# Substitutions in a minibinder directed at a ChrB N-terminal domain-containing protein

The target was a ChrB N-terminal domain-containing protein from Klenkia, possibly a single domain of it.

Target sequence: MHLDVTSETTDREWVVLSHRLPREPSGPRTTVWRRLRRMGVASFGDGVVGLPADARTREELEWIAADVVAAGGRAGVWLARALTAEHEQQLLAEMAAARAAEYDSLTVAAHEAAELAEEDRTRELRRVRRELRAVTRRDFTSPPQRDDAERAVAELGRSAGGTLPVTQTGTGSTSRA

Starting 76-residue binder: MDDDEERRAYRQFLAFLAYLAKKGFKLPARRIYNAFTSLPSSHRKEFLSFFAELASSDFSPEEKIELMLDYLRELQ

Folding the sequences together gives this model.
């Protein structure tokens, strides 16, 4: 986590989405909520969320805004900076805590999976690898629990089948170990 | 999520299931509970964190049921 406590303003840009959908139909509301959650957004409340700005987060929030409008809602997208380091620290701390909890769950899952029968262990290894990639992709803060999760999943991969395939580029070839 | 937060979230979760049963959603409430109890400990903690976030939302009971069942399926 990075924080500059001596700055009156910060130089980090955030992409911010404000959005509101009609109460019906419910499908768009739940879809947008799941998608925002999977991106790891910081919440400002009242339909306002943000992410550290980069090409991916800007594009994704613009697509979500378009989907909100297409579903009959209202949406706006902005670039913004926090006016104080304290405000930015709070946002980043909340994001970090959420990722840390997810990494902790993966660490425990990997340890529990080591005790499963081979078939179940192989299945769980695929799941925790997939989830680790997903959590890492929405991780803007790199909390220390990330290293623990990575190590635990790597240990599970070794115990589940030893060292096998040399390629790790695709899905479906991760667990020959 | 620390142990106090987890215990609180679990109590809220059980209270919500009881509420669903009273509102005529007994079968979905039972399905949610059964799916939750079938999870390993780590997955149960992850679900309770999700539920705590969901509980603060203004989603309808039907929407919350949908979101919980979808998430429980992902955790299986």
């Amino acid at each position: 986590m990075h924080l500059d406590v001596t700055s009156e303003t910060t130089d980090r840009e955030w992409v911010v989405l404000s959005h509101r959908l009609p109460r019906e139909p419910s499908g768009p509301r739940t879809t947008v909520w799941r998608r925002l959650r999977r991106m790891g957004v910081a919440s400002f409340g009242d339909g306002v969320v943000g992410l550290p700005a980069d090409a991916r987060t800007r594009e994704e929030l613009e697509w979500i805004a378009a989907d909100v409008v297409a579903a009959g809602g209202r949406a706006g997208v902005w670039l913004a900076r926090a006016l104080t380091a304290e405000h930015e620290q709070q946002l980043l701390a909340e994001m970090a805590a959420a990722r840390a909890a997810e990494y902790d769950s993966l660490t425990v899952a990997a340890h529990e999976a080591a005790e499963l029968a081979e078939e179940d262990r192989t299945r769980e290894l695929r799941r925790v690898r997939r989830e680790l990639r997903a959590v890492t992709r929405r991780d803007f803060t790199s909390p220390p629990q990330r290293d623990d999760a990575e190590r635990a999943v790597a240990e599970l991969g070794r115990s589940a089948g030893g060292t096998l395939p040399v390629t790790q580029t695709g899905t479906g070839s991760t667990s020959r170990a | 999520m620390d142990d106090d937060e987890e215990r609180r979230a679990y109590r809220q979760f059980l209270a919500f299931l009881a509420y669903l049963a009273k509102k005529g959603f007994k079968l979905p409430a039972r399905r949610i509970y059964n799916a939750f109890t079938s999870l390993p400990s780590s997955h149960r903690k992850e679900f309770l964190s999700f539920f705590a976030e969901l509980a603060s939302s203004d989603f309808s009971p039907e929407e919350k049921i949908e979101l919980m069942l979808d998430y429980l399926r992902e955790l299986q």

The site was mostly helical. One patch of the target held Trp33, Ser26, Thr30 and the basic Arg29, Arg34 and Arg37. A second ran from Ala100 to Glu112, mixing small, nonpolar and acidic side chains, with Arg127 nearby.

All structures and effects were computed rather than measured, with outcomes drawn from comparisons of predicted interfaces. Each step was made on, and compared with, the best design so far, termed the template.

## 1. Glu46Met

Glu46Met, in the binder's third helix, improved predicted binding. The glutamate had only grazed target Ser105, whereas methionine packed against it. An uncharged side chain probably suited this partly acidic surface better. Although binder His43 lost its hydrogen bond to target Arg127, the variant became the template.

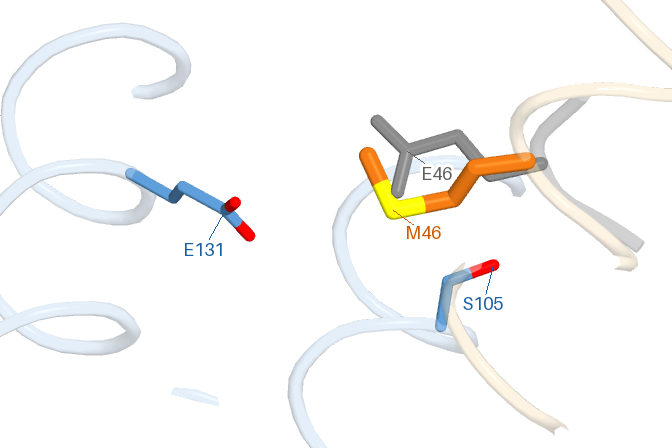
Glu46Met near target Ser105 and Glu131, with the old side chain in gray, the new one in orange and target residues in blue. Here and below, any dashes link polar atoms that lie close in one sampled model; some don't hold up in repeat predictions, and the text doesn't count them.

## 2. Ser41Lys and Met46Leu

Together, Ser41Lys and Met46Leu in the third helix were computed to be favorable. Leu46 extended the packing from target Ser105 to Ala101 and Glu102, and binder Ser42 gained contact with Ser105. Ser41 had brushed target Glu112, while Lys41 found no lasting partner. The contacts pointed toward leucine, but this comparison could not separate the two substitutions. Both were retained.

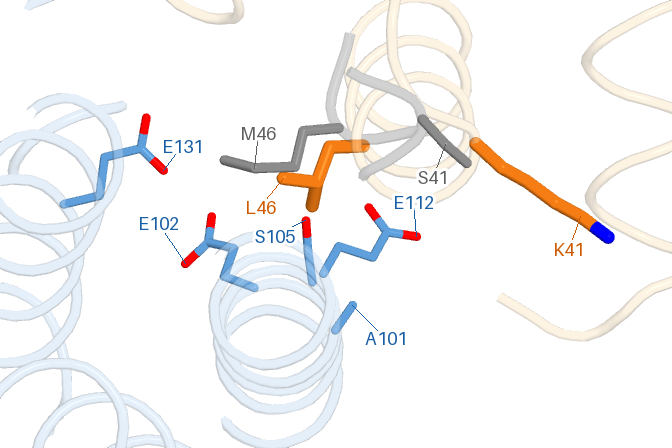
Met46Leu and Ser41Lys with target Ala101, Glu102, Ser105, Glu112 and Glu131.

## 3. Phe59Tyr and Asp70Ile

The predicted effect of Phe59Tyr with Asp70Ile was strongly negative, and the model could no longer place the binder reliably. In the template, loop residue Phe59 lay against target Arg29, Thr30 and Trp33, while Asp70 in the fourth helix formed a salt bridge with target Arg34. Either the added hydroxyl or the lost charge could have been responsible. Neither substitution was kept.

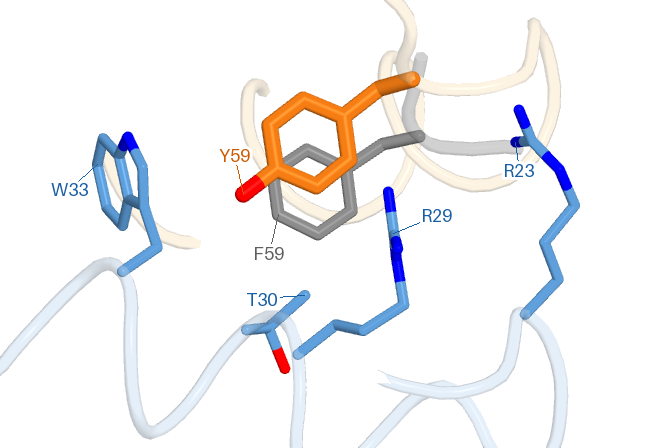
Phe59Tyr with target Arg23, Arg29, Thr30 and Trp33.

## 4. Tyr71Val

Tyr71Val, in the fourth helix, sharply reduced predicted binding. Tyrosine had made only marginal contact with target Arg37, and valine made no stable contact. Binder Glu53 lost its packing on target Trp33, while binder Asp58 gained a backbone hydrogen bond with target Arg23. These small shifts did not explain so large a penalty; the ring may have supported the binder's own fold. Tyr71 stayed.

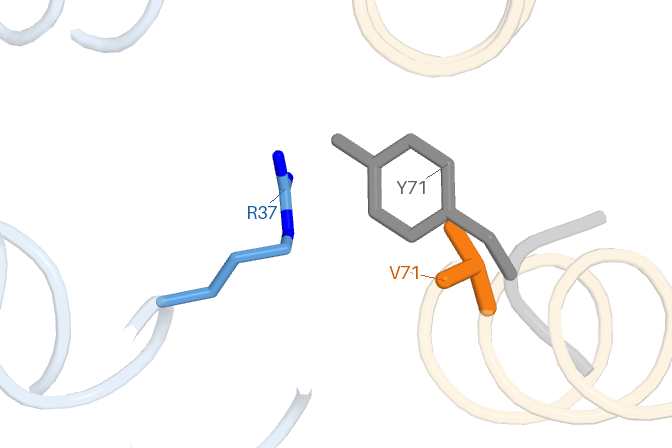
Tyr71Val beside target Arg37.

## 5. Leu46Met

The reversion Leu46Met was inferior by the score. Methionine held on to target Ser105 but gave up Ala101 and Glu102, although binder Ser42 gained packing on target Ala109. With Lys41 unchanged, this step isolated an advantage for leucine, whose branched side chain apparently covered the target helix better. Leu46 remained in the template.

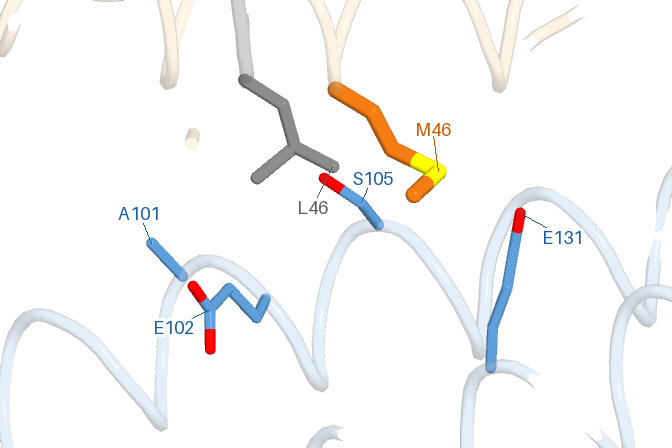
Leu46Met with target Ala101, Glu102, Ser105 and Glu131.

## 6. Phe50Trp

Phe50Trp, in the third helix, was predicted to diminish binding. Both rings packed on target Trp33 and Arg37, so the added bulk brought no new partner. Binder His43 gained packing on target Arg127 and binder Asp58 a backbone hydrogen bond with target Arg23, but binder Glu53 lost contact with Trp33. The larger ring may have crowded its neighbors, and it was not adopted.

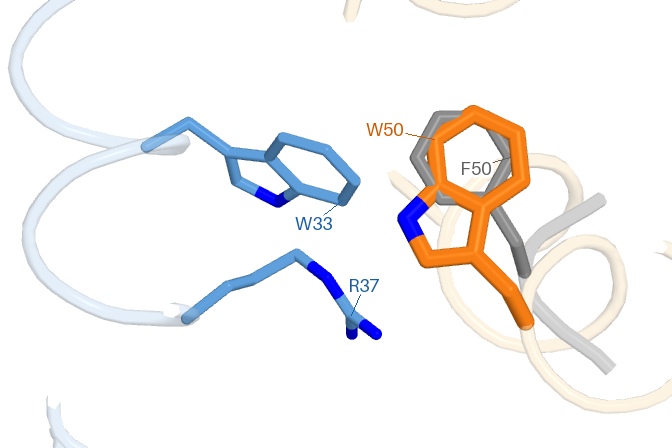
Phe50Trp with target Trp33 and Arg37.

## 7. Lys45Ile

Lys45Ile, also in the third helix, was predicted to boost binding. Lysine had no persistent target contact, whereas isoleucine packed on target Ala101, Asp104, Ser105 and Val108, plausibly burying more nonpolar surface.

Nearby, binder Lys41 settled against Val108, and binder Met1 and Ser42 gained backbone hydrogen bonds with Asp104 and Ser105, respectively. At the other patch, binder Glu53 lost packing on target Trp33, while binder Glu63 and Glu66 lost packing and a hydrogen bond, respectively, at target Thr30. Ile45 was carried forward.

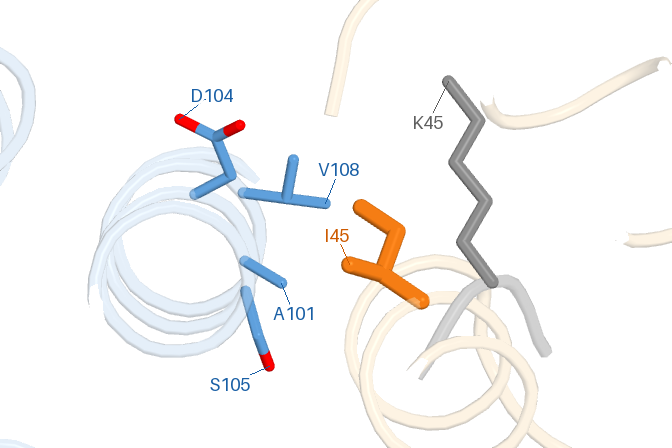
Lys45Ile with target Ala101, Asp104, Ser105 and Val108.

## 8. Phe50Trp and Phe59Thr

Combining Phe50Trp with Phe59Thr was computed to be highly unfavorable, and no dependable binding pose emerged. Both phenylalanines had rested on target Trp33. Threonine was probably too small to cover target Arg29, Thr30 and Trp33 as Phe59 had, but Trp50 had already carried a penalty alone, so the loss could not be assigned to one substitution. Both were discarded.

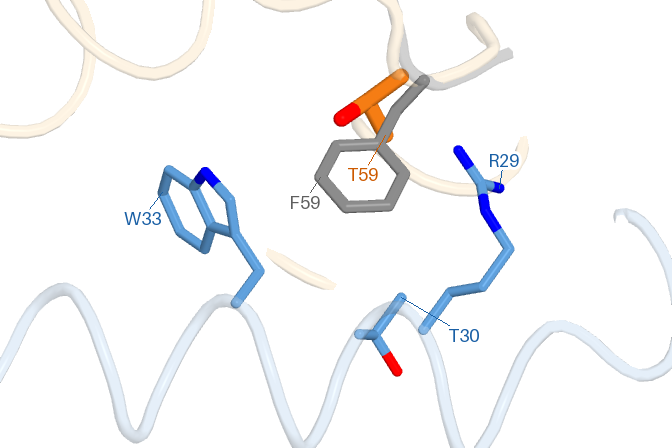
Phe59Thr with target Arg29, Thr30 and Trp33, the variant overlaid on the template's pose.

## 9. Glu63Tyr and Tyr71Glu

The fourth-helix pair Glu63Tyr and Tyr71Glu was far inferior by the score. Tyr63 kept the packing on target Ser26 but exchanged a salt bridge with target Arg29 for a hydrogen bond to target Glu24. Glu71 formed a salt bridge with target Arg34, while binder Leu67 lost its packing on Arg34 and binder Leu46 its packing on target Ser105. The new polar contacts apparently did not compensate. Removing Tyr71 again coincided with a large penalty, though either substitution could have contributed. The template stood.

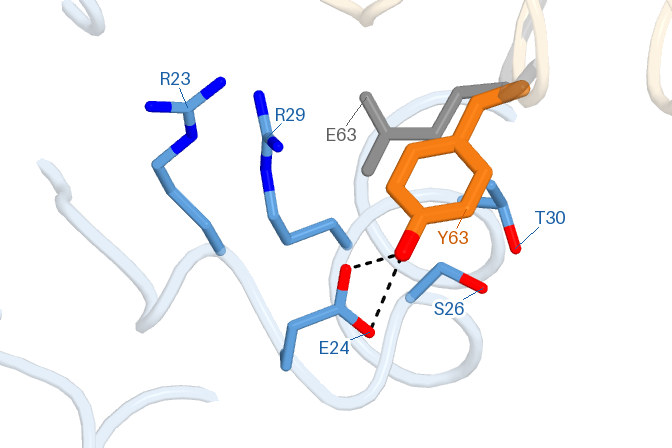
Glu63Tyr with target Arg23, Glu24, Ser26, Arg29 and Thr30.

## 10. Glu53Asp

For Glu53Asp, in the third helix, the predicted effect was positive. Aspartate preserved the salt bridge and packing with target Arg37 and also packed on target Trp33, a contact that glutamate had lost in step 7. The shorter side chain may have fitted more snugly while supplying the same charge. This variant became the template.

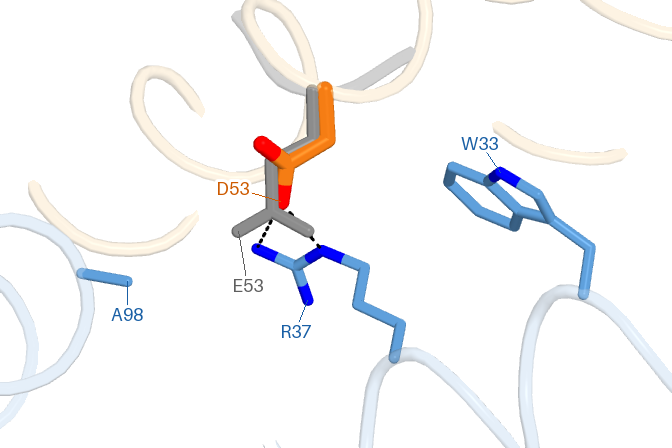
Glu53Asp with target Trp33, Arg37 and Ala98.

## 11. Asp58Asn

Asp58Asn, in the loop between the third and fourth helices, left predicted binding essentially unchanged. The neutral amide lost the salt bridge to target Arg29 and found no regular replacement. That ion pair therefore appeared to add little, perhaps because binder Glu63 also paired with Arg29. Asp58 was kept.

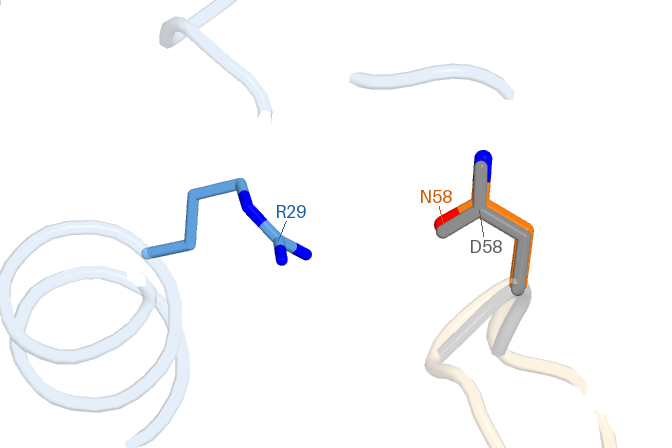
Asp58Asn beside target Arg29.

## 12. Ser42Asn

With Ser42Asn in the third helix, predicted binding was greatly reduced. Serine had packed on target Ser105, Val108 and Ala109, made backbone hydrogen bonds with Ser105 and Glu112, and formed a further hydrogen bond to Glu112. Asparagine retained only the packing on Ser105.

Binder Met1 and Lys41 also lost their holds on this helix, despite gains elsewhere, including a hydrogen bond from binder His43 to Ser105. The larger side chain probably did not fit where the helices approached closely, and it was rejected.

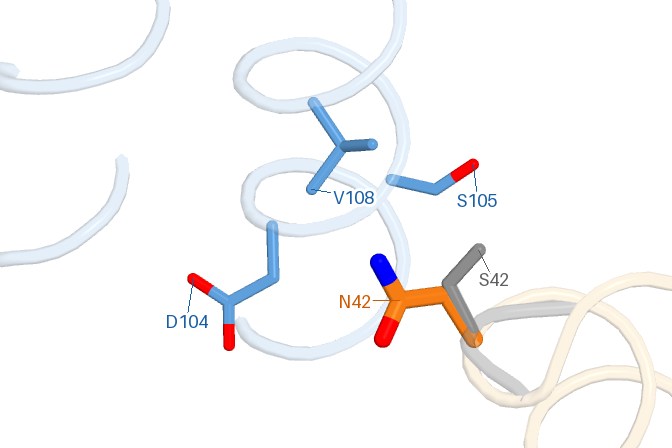
Ser42Asn with target Asp104, Ser105 and Val108, the previous binder overlaid on the new pose.

## 13. Leu46Arg

Leu46Arg was computed to be very unfavorable. Arginine still touched target Ser105 and formed a salt bridge with target Glu131, but it lost the packing on target Glu102 and came close to target Arg127 and Arg138. Binder Ser42 also stopped packing on Ser105. Charge repulsion and poorer packing likely outweighed the new ion pair, so leucine stayed.

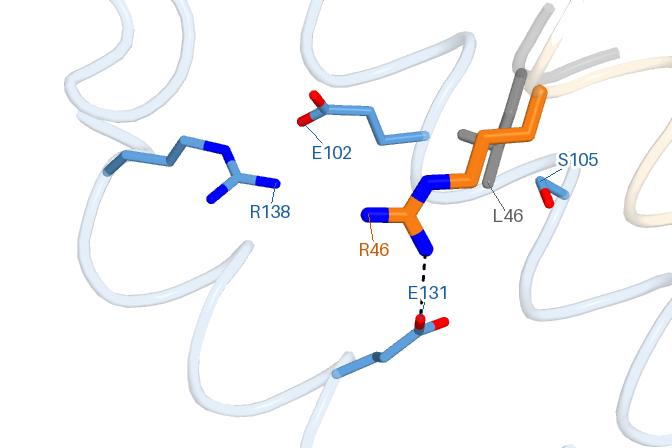
Leu46Arg with target Glu102, Ser105, Glu131 and Arg138.

## 14. Ser42Gly and His43Ala

Ser42Gly with His43Ala was predicted to diminish binding severely. Glycine lost serine's hydrogen bonds and only skimmed target Ser105 and Val108, while alanine lost histidine's faint contacts with target Ser105 and Arg127. Binder Met1 lost its bond to target Asp104, and binder Asp53 its packing on target Arg37. Gains elsewhere, including a salt bridge from binder Asp70 to target Arg34, did not offset this. Losing Ser42 was the likelier cause, though it was not isolated here. Neither substitution was retained.

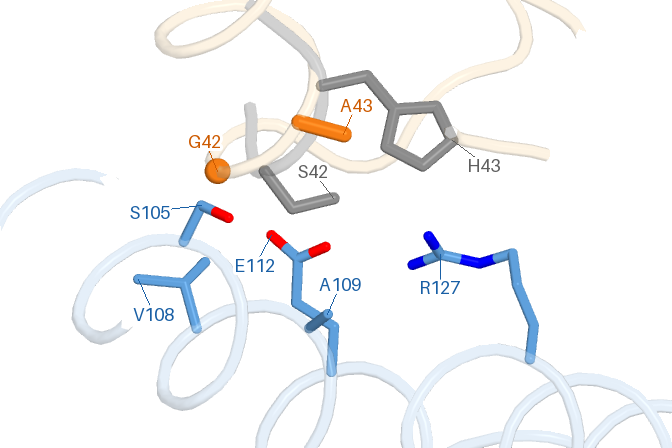
Ser42Gly and His43Ala with target Ser105, Val108, Ala109, Glu112 and Arg127.

## 15. Phe59Trp

The loop substitution Phe59Trp had a negative predicted effect. Tryptophan packed on the same target residues, Arg29, Thr30 and Trp33, while binder Asp58 lost its salt bridge to Arg29. Since that bridge had seemed dispensable in step 11, the contacts did not fully explain the result; the bulkier ring may simply have fitted less well. Phe59 was kept.

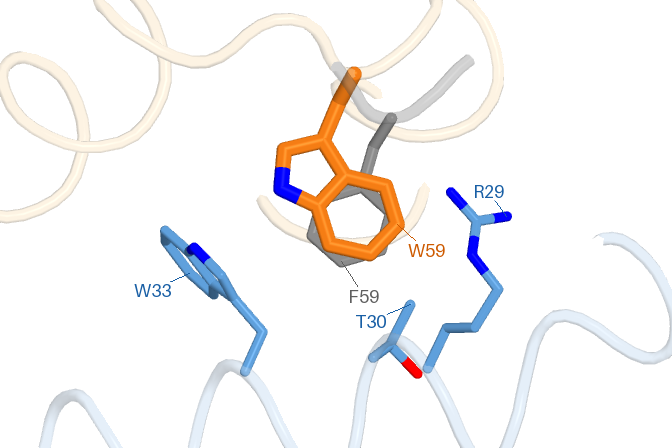
Phe59Trp with target Arg29, Thr30 and Trp33.

## Final design

The best design arose in step 10 and carried Ser41Lys, Lys45Ile, Glu46Leu and Glu53Asp. It was far superior to the start by the score, and its interface was predicted with confidence.

Final sequence: MDDDEERRAYRQFLAFLAYLAKKGFKLPARRIYNAFTSLPKSHRILFLSFFADLASSDFSPEEKIELMLDYLRELQ

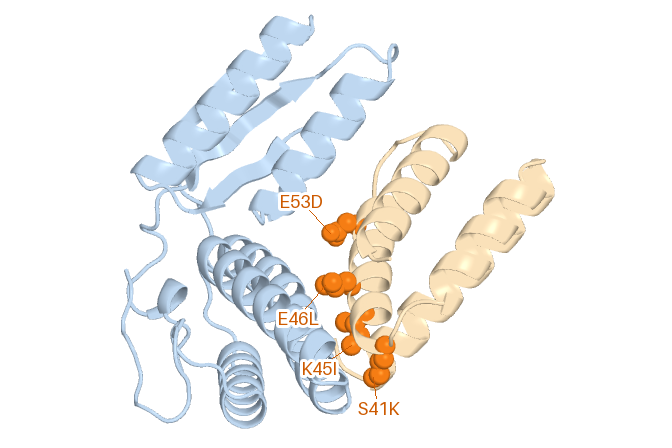
The final complex, with the target in pale blue, the binder in pale orange and side chains that differ from the start as orange spheres.

## What the predictions favored

Along the target helix bearing Ser105 and Val108, the predictions favored a small hydrogen-bonding serine at binder position 42 and branched nonpolar side chains at 45 and 46. Isoleucine surpassed lysine at 45. At 46, leucine surpassed methionine, and both charged residues tested fared poorly. The contribution of Lys41 remained unresolved.

Around target Trp33, they favored phenylalanine at binder positions 50 and 59, supported by the untested Leu54 and Leu67, and a short acidic side chain at 53 facing target Arg37. Binder Glu63 paired with target Arg29, while the charge at 58 appeared optional.

The predictions argued against enlarging either phenylalanine to tryptophan, replacing Ser42, placing positive charge at 46 near the target's arginines, or removing Tyr71 despite its scant target contact. New salt bridges did not rescue the variants that lost close packing.